# Antibody Fv variants against the toluene-4-monooxygenase effector

The target is the effector component of the toluene-4-monooxygenase system from Ectopseudomonas mendocina.

Target sequence: STLADQALHNNNVGPIIRAGDLVEPVIETAEIDNPGKEITVEDRRAYVRIAAEGELILTRKTLEEQLGRPFNMQELEINLASFAGQIQADEDQIRFYFDKTM

Starting Fv, numbered sequentially along each chain: VH: QVQLQQSGPRLVRPSQTLSLTCAISGDSVSATNRDWSWIRQSPSRGLEWLGRTILFTSWHNDYAVSVKSRITVNPDTSRNQFTLQLNSVTPEDTALYYCARAPPPPGKYSLHYFSYWGQGTLVTVSS VL: QSALTQPASVSGSPGQSITISCTGTSSDFGDDFVVNWYQQHPDKAPKVLLYENSNRASGVSSRFSGSKSGNTASLTISGLQAEDQADYHCSSFDSKGAVVFGGGTKLTVL

Predicted complex (target, then binder):
């Protein structure tokens, strides 16, 4: 079932961000905070899907640099429409990941 | 299998608060990334989305602009349900009210399509 | 007025194909908005038919198909049957996460 589960589930994870001023900073942050990973971006006008395989991390430090202002990571969740994978967050980062618990 | 069962009063007087409950079986209100919404339907306005509650790492709410000042949607994790409160109702709030759930996107491309609906509660607002 | 415009009614005969349109009339929707379609029989809750313009929900007959060109989405029902007589609603959402429904289309099978 593990192989069947992997065949049925895409390992791409990441946020689906509502259109607006956070989209471009989040894309840049994803690229900076996930070195060596290919970041995919799908713009569906009302929302933008930003994903990477297995794990995608967005740090507050990098997001603040891209925004040019202080930023509360909880503000990012206000701008989420949804996400792929699982989510974990604290003051310093938000992490999207695939967790095989079986 | 997921089922949504509604309850609440069918008659509410103007200026009072309309309160409806949607009990969930086959799923958990605390499951992450589930859109738990209220939608109403009237002959004059058709289907009208009112608001949602959704859990990411914390609970978030979105409300339609037309009702934002009067609406609250809350999860009730202990009873596995979610509720609608609509304050200061008028006869224009008379409608058939539905609760509904949208799942996480299948294949990661779709949002806010409601695949599960409650049975509907016709609420009349009159004196 | 709804930002999604549907014809109020359409009709067809058994065996024919019919198409129901859903046009985004607000500048907020533009050419690339995403449309979901619902079928609603009398005294029943809506039932999702298509999601993201053209994907059929589980258990939906292949007689139902969808497409989108520019700011207009279309639901096509081929091989029309008596049980297809129902109301049909399109739906989309905006960048604030607000869900919008079209005004609905009553399909009569003659």
């Amino acid at each position: 079932s593990t192989l069947a589960d992997q065949a049925l589930h895409n390992n791409n994870v990441g946020p689906i961000i509502r259109a607006g001023d956070l989209v471009e900073p989040v894309i840049e942050t994803a690229e900076i905070d996930n070195p060596g990973k290919e970041i995919t971006v799908e713009d569906r006008r009302a929302y933008v899907r930003i994903a990477a395989e297995g794990e995608l991390i967005l740090t507050r430090k990098t997001l603040e640099e891209q925004l040019g202002r202080p930023f509360n990571m909880q503000e990012l969740e206000i701008n989420l429409a949804s996400f792929a994978g699982q989510i974990q967050a604290d003051e310093d980062q938000i992490r999207f990941y695939f967790d095989k618990t079986m | 299998q997921v089922q949504l069962q509604q309850s609440g009063p069918r008659l509410v007087r103007p200026s009072q608060t309309l309160s409806l409950t949607c009990a969930i079986s086959g799923d958990s209100v605390s499951a992450t990334n589930r859109d738990w919404s209220w939608i109403r339907q009237s002959p004059s306005r058709g289907l009208e989305w009112l608001g949602r509650t959704i859990l990411f790492t914390s609970w978030h709410n979105d409300y339609a602009v037309s009702v934002k000042s009067r609406i609250t949607v809350n999860p009730d994790t202990s009873r596995n349900q979610f509720t609608l409160q609509l304050n200061s109702v008028t006869p224009e709030d008379t409608a058939l009210y539905y609760c509904a759930r949208a799942p996480p996107p299948p294949g990661k491309y779709s949002l806010h399509y409601f695949s599960y609906w409650g049975q509907g509660t016709l609420v009349t607002v009159s004196s | 007025q709804s930002a999604l415009t549907q014809p109020a009614s359409v009709s067809g005969s058994p065996g024919q194909s019919i198409t129901i349109s859903c046009t985004g009339t607000s500048s907020d929707f533009g050419d690339d908005f995403v449309v979901n379609w619902y079928q609603q029989h009398p005294d029943k809750a809506p039932k999702v038919l298509l999601y993201e313009n053209s994907n059929r929900a589980s258990g939906v007959s292949s007689r139902f198909s969808g497409s989108k060109s520019g700011n207009t989405a279309s639901l096509t029902i081929s091989g029309l049957q008596a049980e297809d007589q129902a109301d049909y609603h399109c739906s989309s959402f905006d960048s604030k996460g607000a869900v919008v429904f079209g005004g609905g289309t009553k399909l009569t099978v003659l």

All structures and binding outcomes here are computed predictions, and none comes from an experiment.

## Step 1: heavy P106G and light D32G

Heavy P106G with light D32G is predicted to be neutral, so the start remains the running best. Heavy 106 has no lasting target contact as proline or glycine. Light 32 only grazes target R44 and R45, before and after losing its carboxylate.

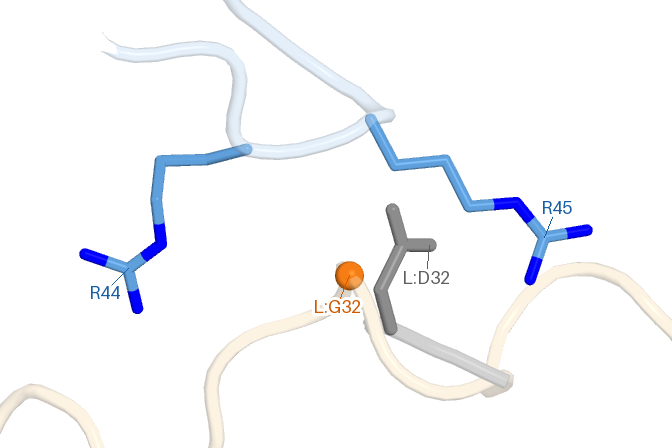
Light D32G beside target R44 and R45, with the old side chain gray, the new one orange and target residues blue. These views use one predicted model apiece and draw its polar contacts as dashes; the discussion ignores those that don't recur across predictions.

## Step 2: heavy Y113V and light D32G

With heavy Y113V and light D32G, predicted affinity increases, and this becomes the running best. Neither position grips the target, but elsewhere heavy R52 gains a hydrogen bond to the target A81 backbone, light V34 meets target R44, and light E52 forms a salt bridge with target R49. The neutral first step hints at an indirect effect of the smaller heavy 113, though neither edit is tested alone.

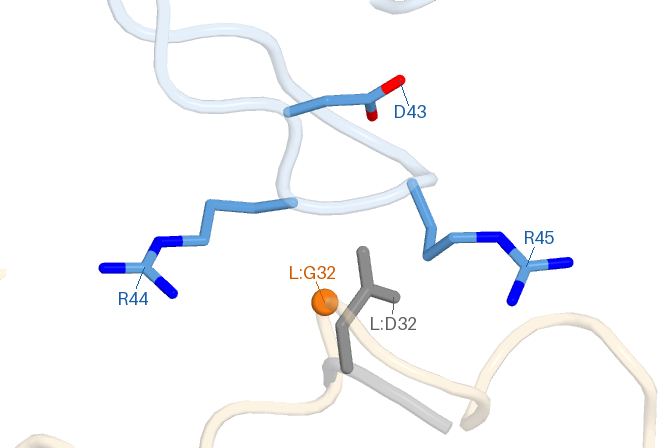
Light D32G near target D43, R44 and R45, with the old binder overlaid on the new pose.

## Step 3: heavy P106G and light F93L

Heavy P106G and light F93L are predicted to be tolerated, without gain, and are not kept. Heavy G106 makes new backbone hydrogen bonds with target L3 and D5. Light L93 retains the phenylalanine's contact with target Y47 and adds A46, suggesting that a ring is unnecessary here.

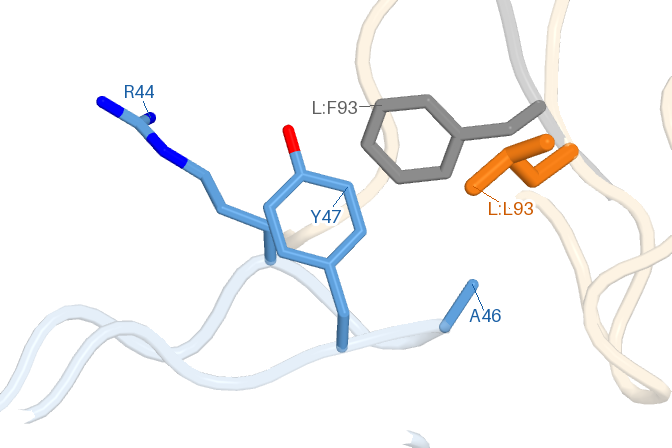
Light F93L with target R44, A46 and Y47.

## Step 4: light G32Y and light F93L

Light G32Y with light F93L comes out behind in the prediction and is dropped. Light Y32 lies against target D43, R44 and R45, which glycine only skims, while light L93 still meets target Y47. Since leucine is tolerated in step 3, the bulky tyrosine is the likelier cause, although its contacts show no obvious penalty.

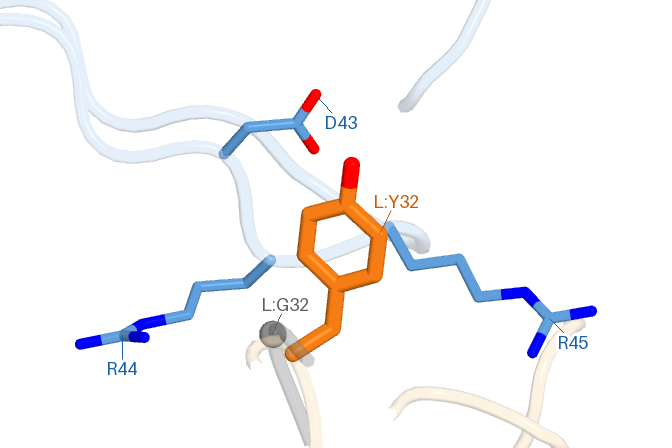
Light G32Y beside target D43, R44 and R45.

## Step 5: heavy K108Q and light G30Y

Predicted affinity holds roughly steady with heavy K108Q and light G30Y, and the running best stands. Glancing contacts become closer packing, for heavy Q108 against target N10 and light Y30 against target R45. Light V34 loses target R44, which may offset those additions.

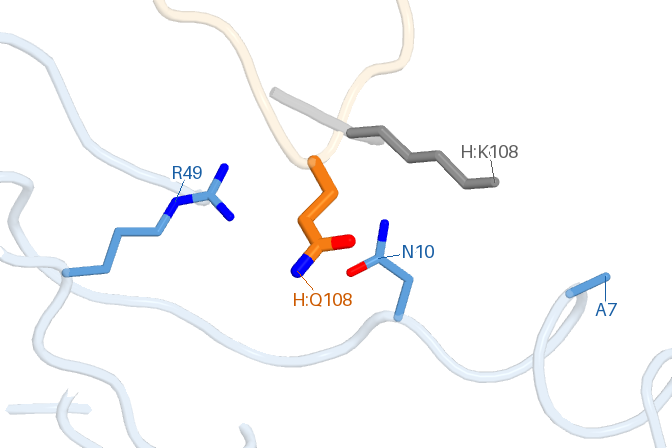
Heavy K108Q with target A7, N10 and R49.

## Step 6: heavy T57N and light F93Y

Heavy T57N plus light F93Y comes out level in the prediction and is set aside. Asparagine, polar like threonine, preserves the hydrogen bonds to target E77 while trading contact with I87 for A89. Light Y93 keeps target Y47 and adds A46.

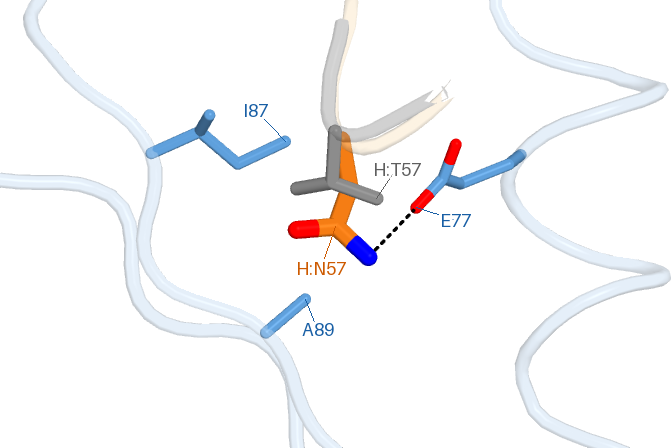
Heavy T57N with target E77, I87 and A89.

## Step 7: light G32S and light G97D

Light G32S and light G97D are predicted to be neutral and are not retained. Light S32 gains a hydrogen bond to the target D43 backbone. Light D97 keeps glycine's backbone bond to target Y47 and adds a salt bridge with R18. The pose shifts, and these attractive-looking contacts yield no net predicted benefit.

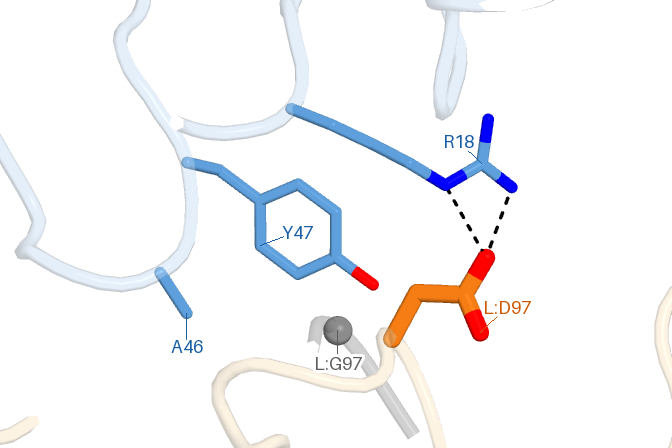
Light G97D with target R18, A46 and Y47.

## Step 8: heavy H60N and light G30Y

Heavy H60N with light G30Y is predicted to be severely damaging and is discarded. Heavy N60 still hydrogen-bonds to target E77 but loses histidine's packing against E77 and I78. Light Y30, here bonding through its backbone to target R45, is tolerated in step 5. The missing histidine ring is therefore the more plausible cause.

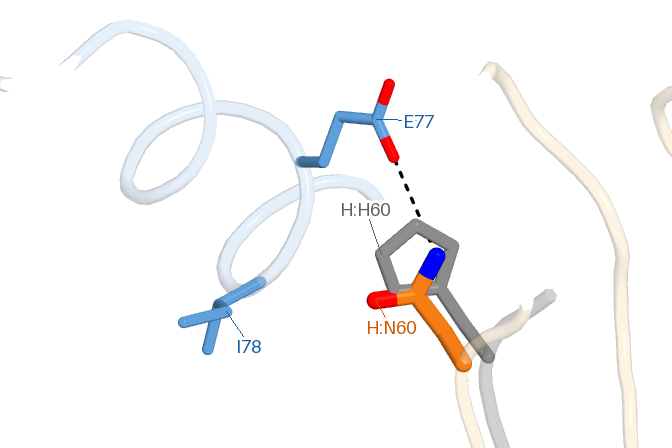
Heavy H60N beside target E77 and I78.

## Step 9: heavy T57S and heavy G107Y

Predicted affinity decreases slightly with heavy T57S and heavy G107Y, so neither is kept. Serine preserves the hydrogen bonds to target E77 but, lacking threonine's methyl group, loses packing against E77 and I87. Heavy 107 goes from brushing target N10 to resting on L3 and A4. Either edit could carry the small cost.

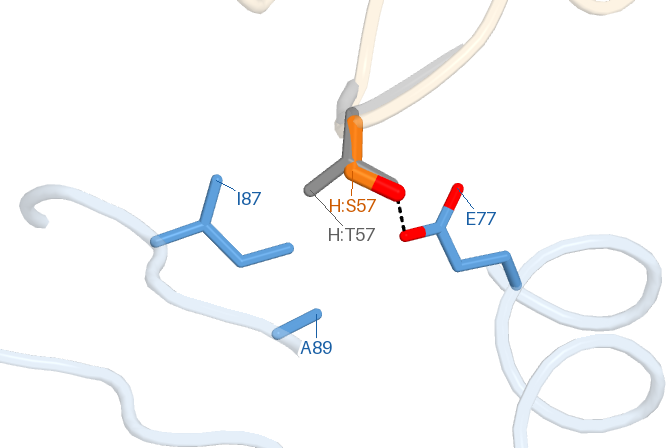
Heavy T57S with target E77, I87 and A89.

## Step 10: heavy K108D and light F93L

Heavy K108D with light F93L comes out slightly ahead in the prediction and becomes the running best. Heavy D108 gives up lysine's faint contact with target N10, and light L93 reaches target A46 as well as Y47. A negative charge may suit the neighborhood of target R49, but no salt bridge from heavy D108 supports that idea.

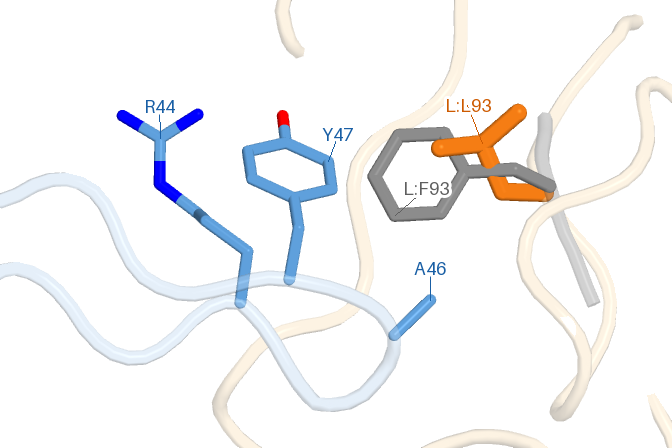
Light F93L beside target R44, A46 and Y47.

## Step 11: heavy P106G and heavy S115D

Heavy P106G and heavy S115D are predicted to be mildly beneficial together, and both join the running best. Heavy G106 now grazes target A84, while heavy 115 stays out of steady contact. Heavy P105 gains target F83 as heavy L111 loses target A81. The loop may settle differently, but glycine cannot take sole credit, having appeared in neutral pairs earlier.

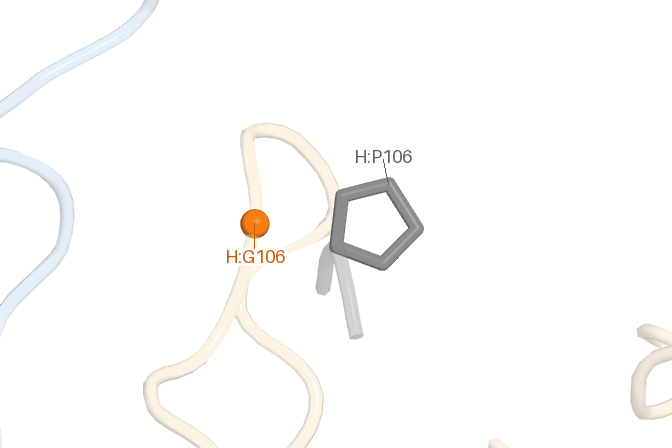
Heavy P106G, with the old binder overlaid on the new pose and no target residue near enough to draw.

## Step 12: heavy T57S and heavy G106D

Heavy T57S and heavy G106D leave predicted affinity about the same and are not carried forward. Serine again keeps its bonds to target E77 while shedding packing. In a shifted pose, heavy D106 meets target Q6, and heavy Y109 and L111 leave target I16. Gains and losses may cancel.

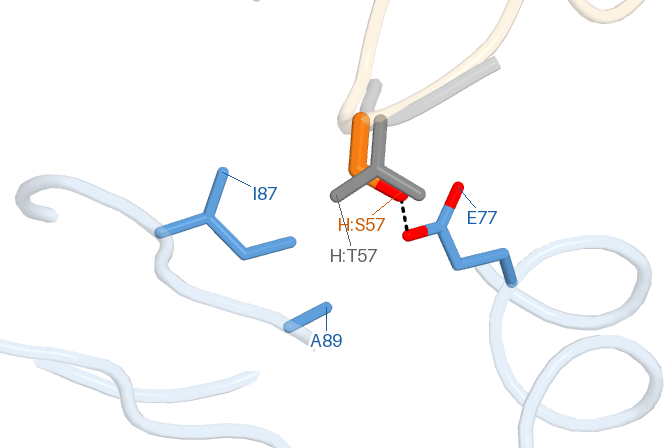
Heavy T57S near target E77, I87 and A89.

## Step 13: heavy G106S and light G32D

The pairing of heavy G106S and light G32D is predicted to be neutral, leaving the running best unchanged. Heavy 106 loses its slight contact with target A84. The restored light D32 lies against target R44 and R45 and bonds to the R45 backbone, perhaps balanced by repulsion from nearby target D43.

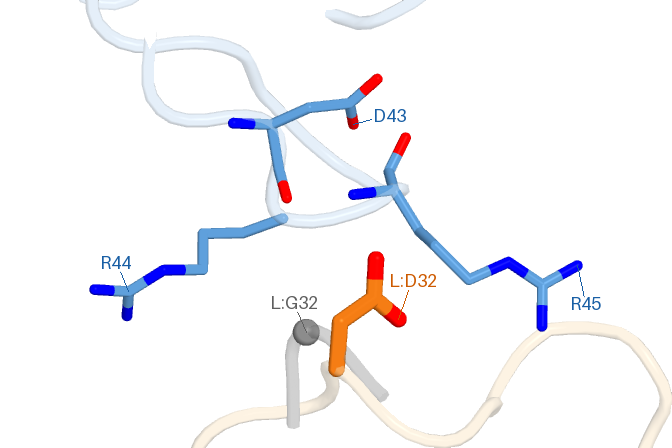
Light G32D with target D43, R44 and R45.

## Step 14: heavy S58T and light G32D

Heavy S58T with light G32D is predicted to be tolerated but no better, and is not adopted. Heavy T58 hydrogen-bonds to target Q74 and E77, which serine only skims, and the light D32 backbone bonds to target R44. The pose moves and heavy Y109 loses packing against target I16, R49 and A84, possibly cancelling those gains.

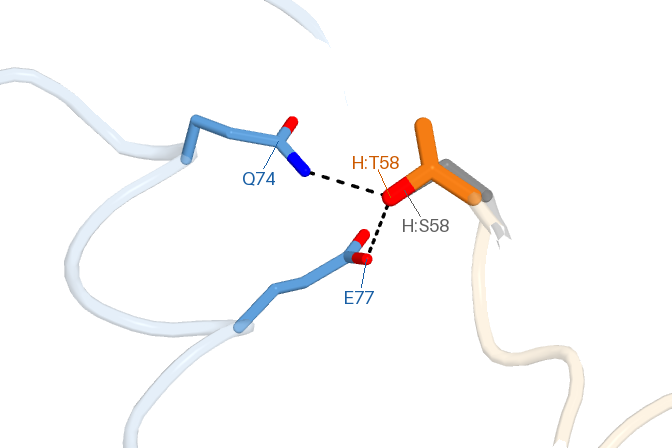
Heavy S58T beside target Q74 and E77.

## Step 15: heavy L111K and light G32Q

Predicted affinity decreases sharply with heavy L111K and light G32Q, and the pair is rejected. Heavy L111 sits against target I16 and Y47, whereas lysine finds no stable contact. Light Q32 leans on target R44, the pose shifts, and heavy Y109 loses packing against target I16, R49 and A84. Placing a charge at a hydrophobic patch is the likely problem, although glutamine may contribute.

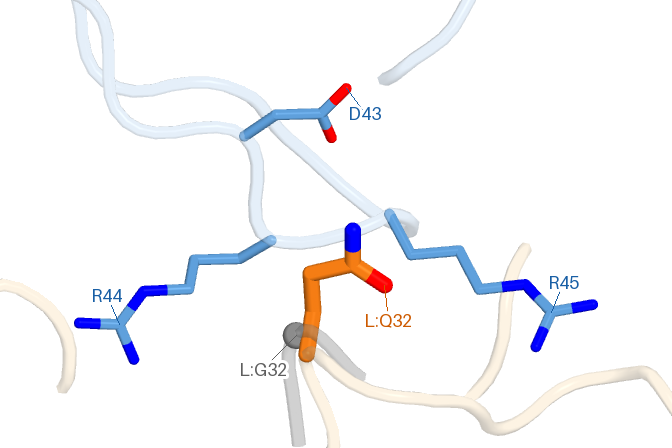
Light G32Q with target D43, R44 and R45.

## The final design

The overall best carries heavy P106G, K108D, Y113V and S115D with light D32G and F93L. It comes out far ahead of the start in the prediction, and its interface is modelled with confidence.

Final sequence: VH: QVQLQQSGPRLVRPSQTLSLTCAISGDSVSATNRDWSWIRQSPSRGLEWLGRTILFTSWHNDYAVSVKSRITVNPDTSRNQFTLQLNSVTPEDTALYYCARAPPPGGDYSLHVFDYWGQGTLVTVSS VL: QSALTQPASVSGSPGQSITISCTGTSSDFGDGFVVNWYQQHPDKAPKVLLYENSNRASGVSSRFSGSKSGNTASLTISGLQAEDQADYHCSSLDSKGAVVFGGGTKLTVL

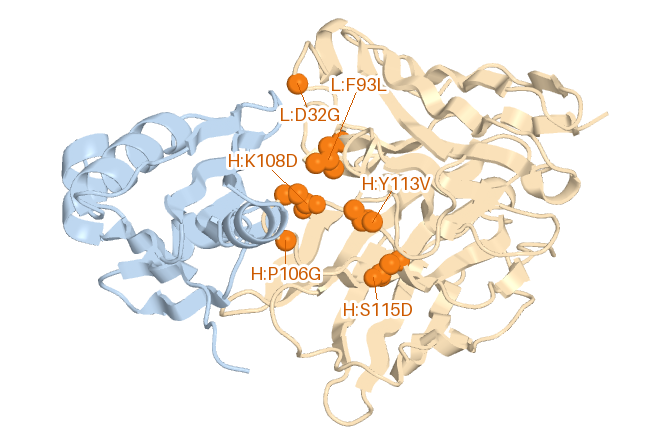
The final complex, with the target pale blue, the binder pale orange and side chains that differ from the start as orange spheres.

## What this target wants from a binder

The predictions favor hydrophobic and aromatic side chains across the target's strands. Heavy L111 covers target I16 and Y47, heavy F56 and P105 meet target S82 and F83, and heavy Y109 lies against target I16, R49, A51 and A84. Light 93 accepts leucine, phenylalanine or tyrosine against target Y47.

At target E77 and I78, they favor heavy H60, which combines hydrogen bonding with packing, alongside a small polar residue at heavy 57. The final model also pairs acids with target arginines, heavy D62 with R18 and light E52 with R44 and R49, while heavy N33 hydrogen-bonds to target S82 and F83. Those binder positions are never varied, nor are heavy 56, 105 and 109, so their roles rest on the model alone.

The predictions argue against lysine at heavy 111, asparagine at heavy 60 and, less clearly, large side chains at light 32, each inferred from paired edits. Extra peripheral contacts often bring no predicted gain, whereas the favored pairs mostly alter positions with little direct contact and leave the central packing intact.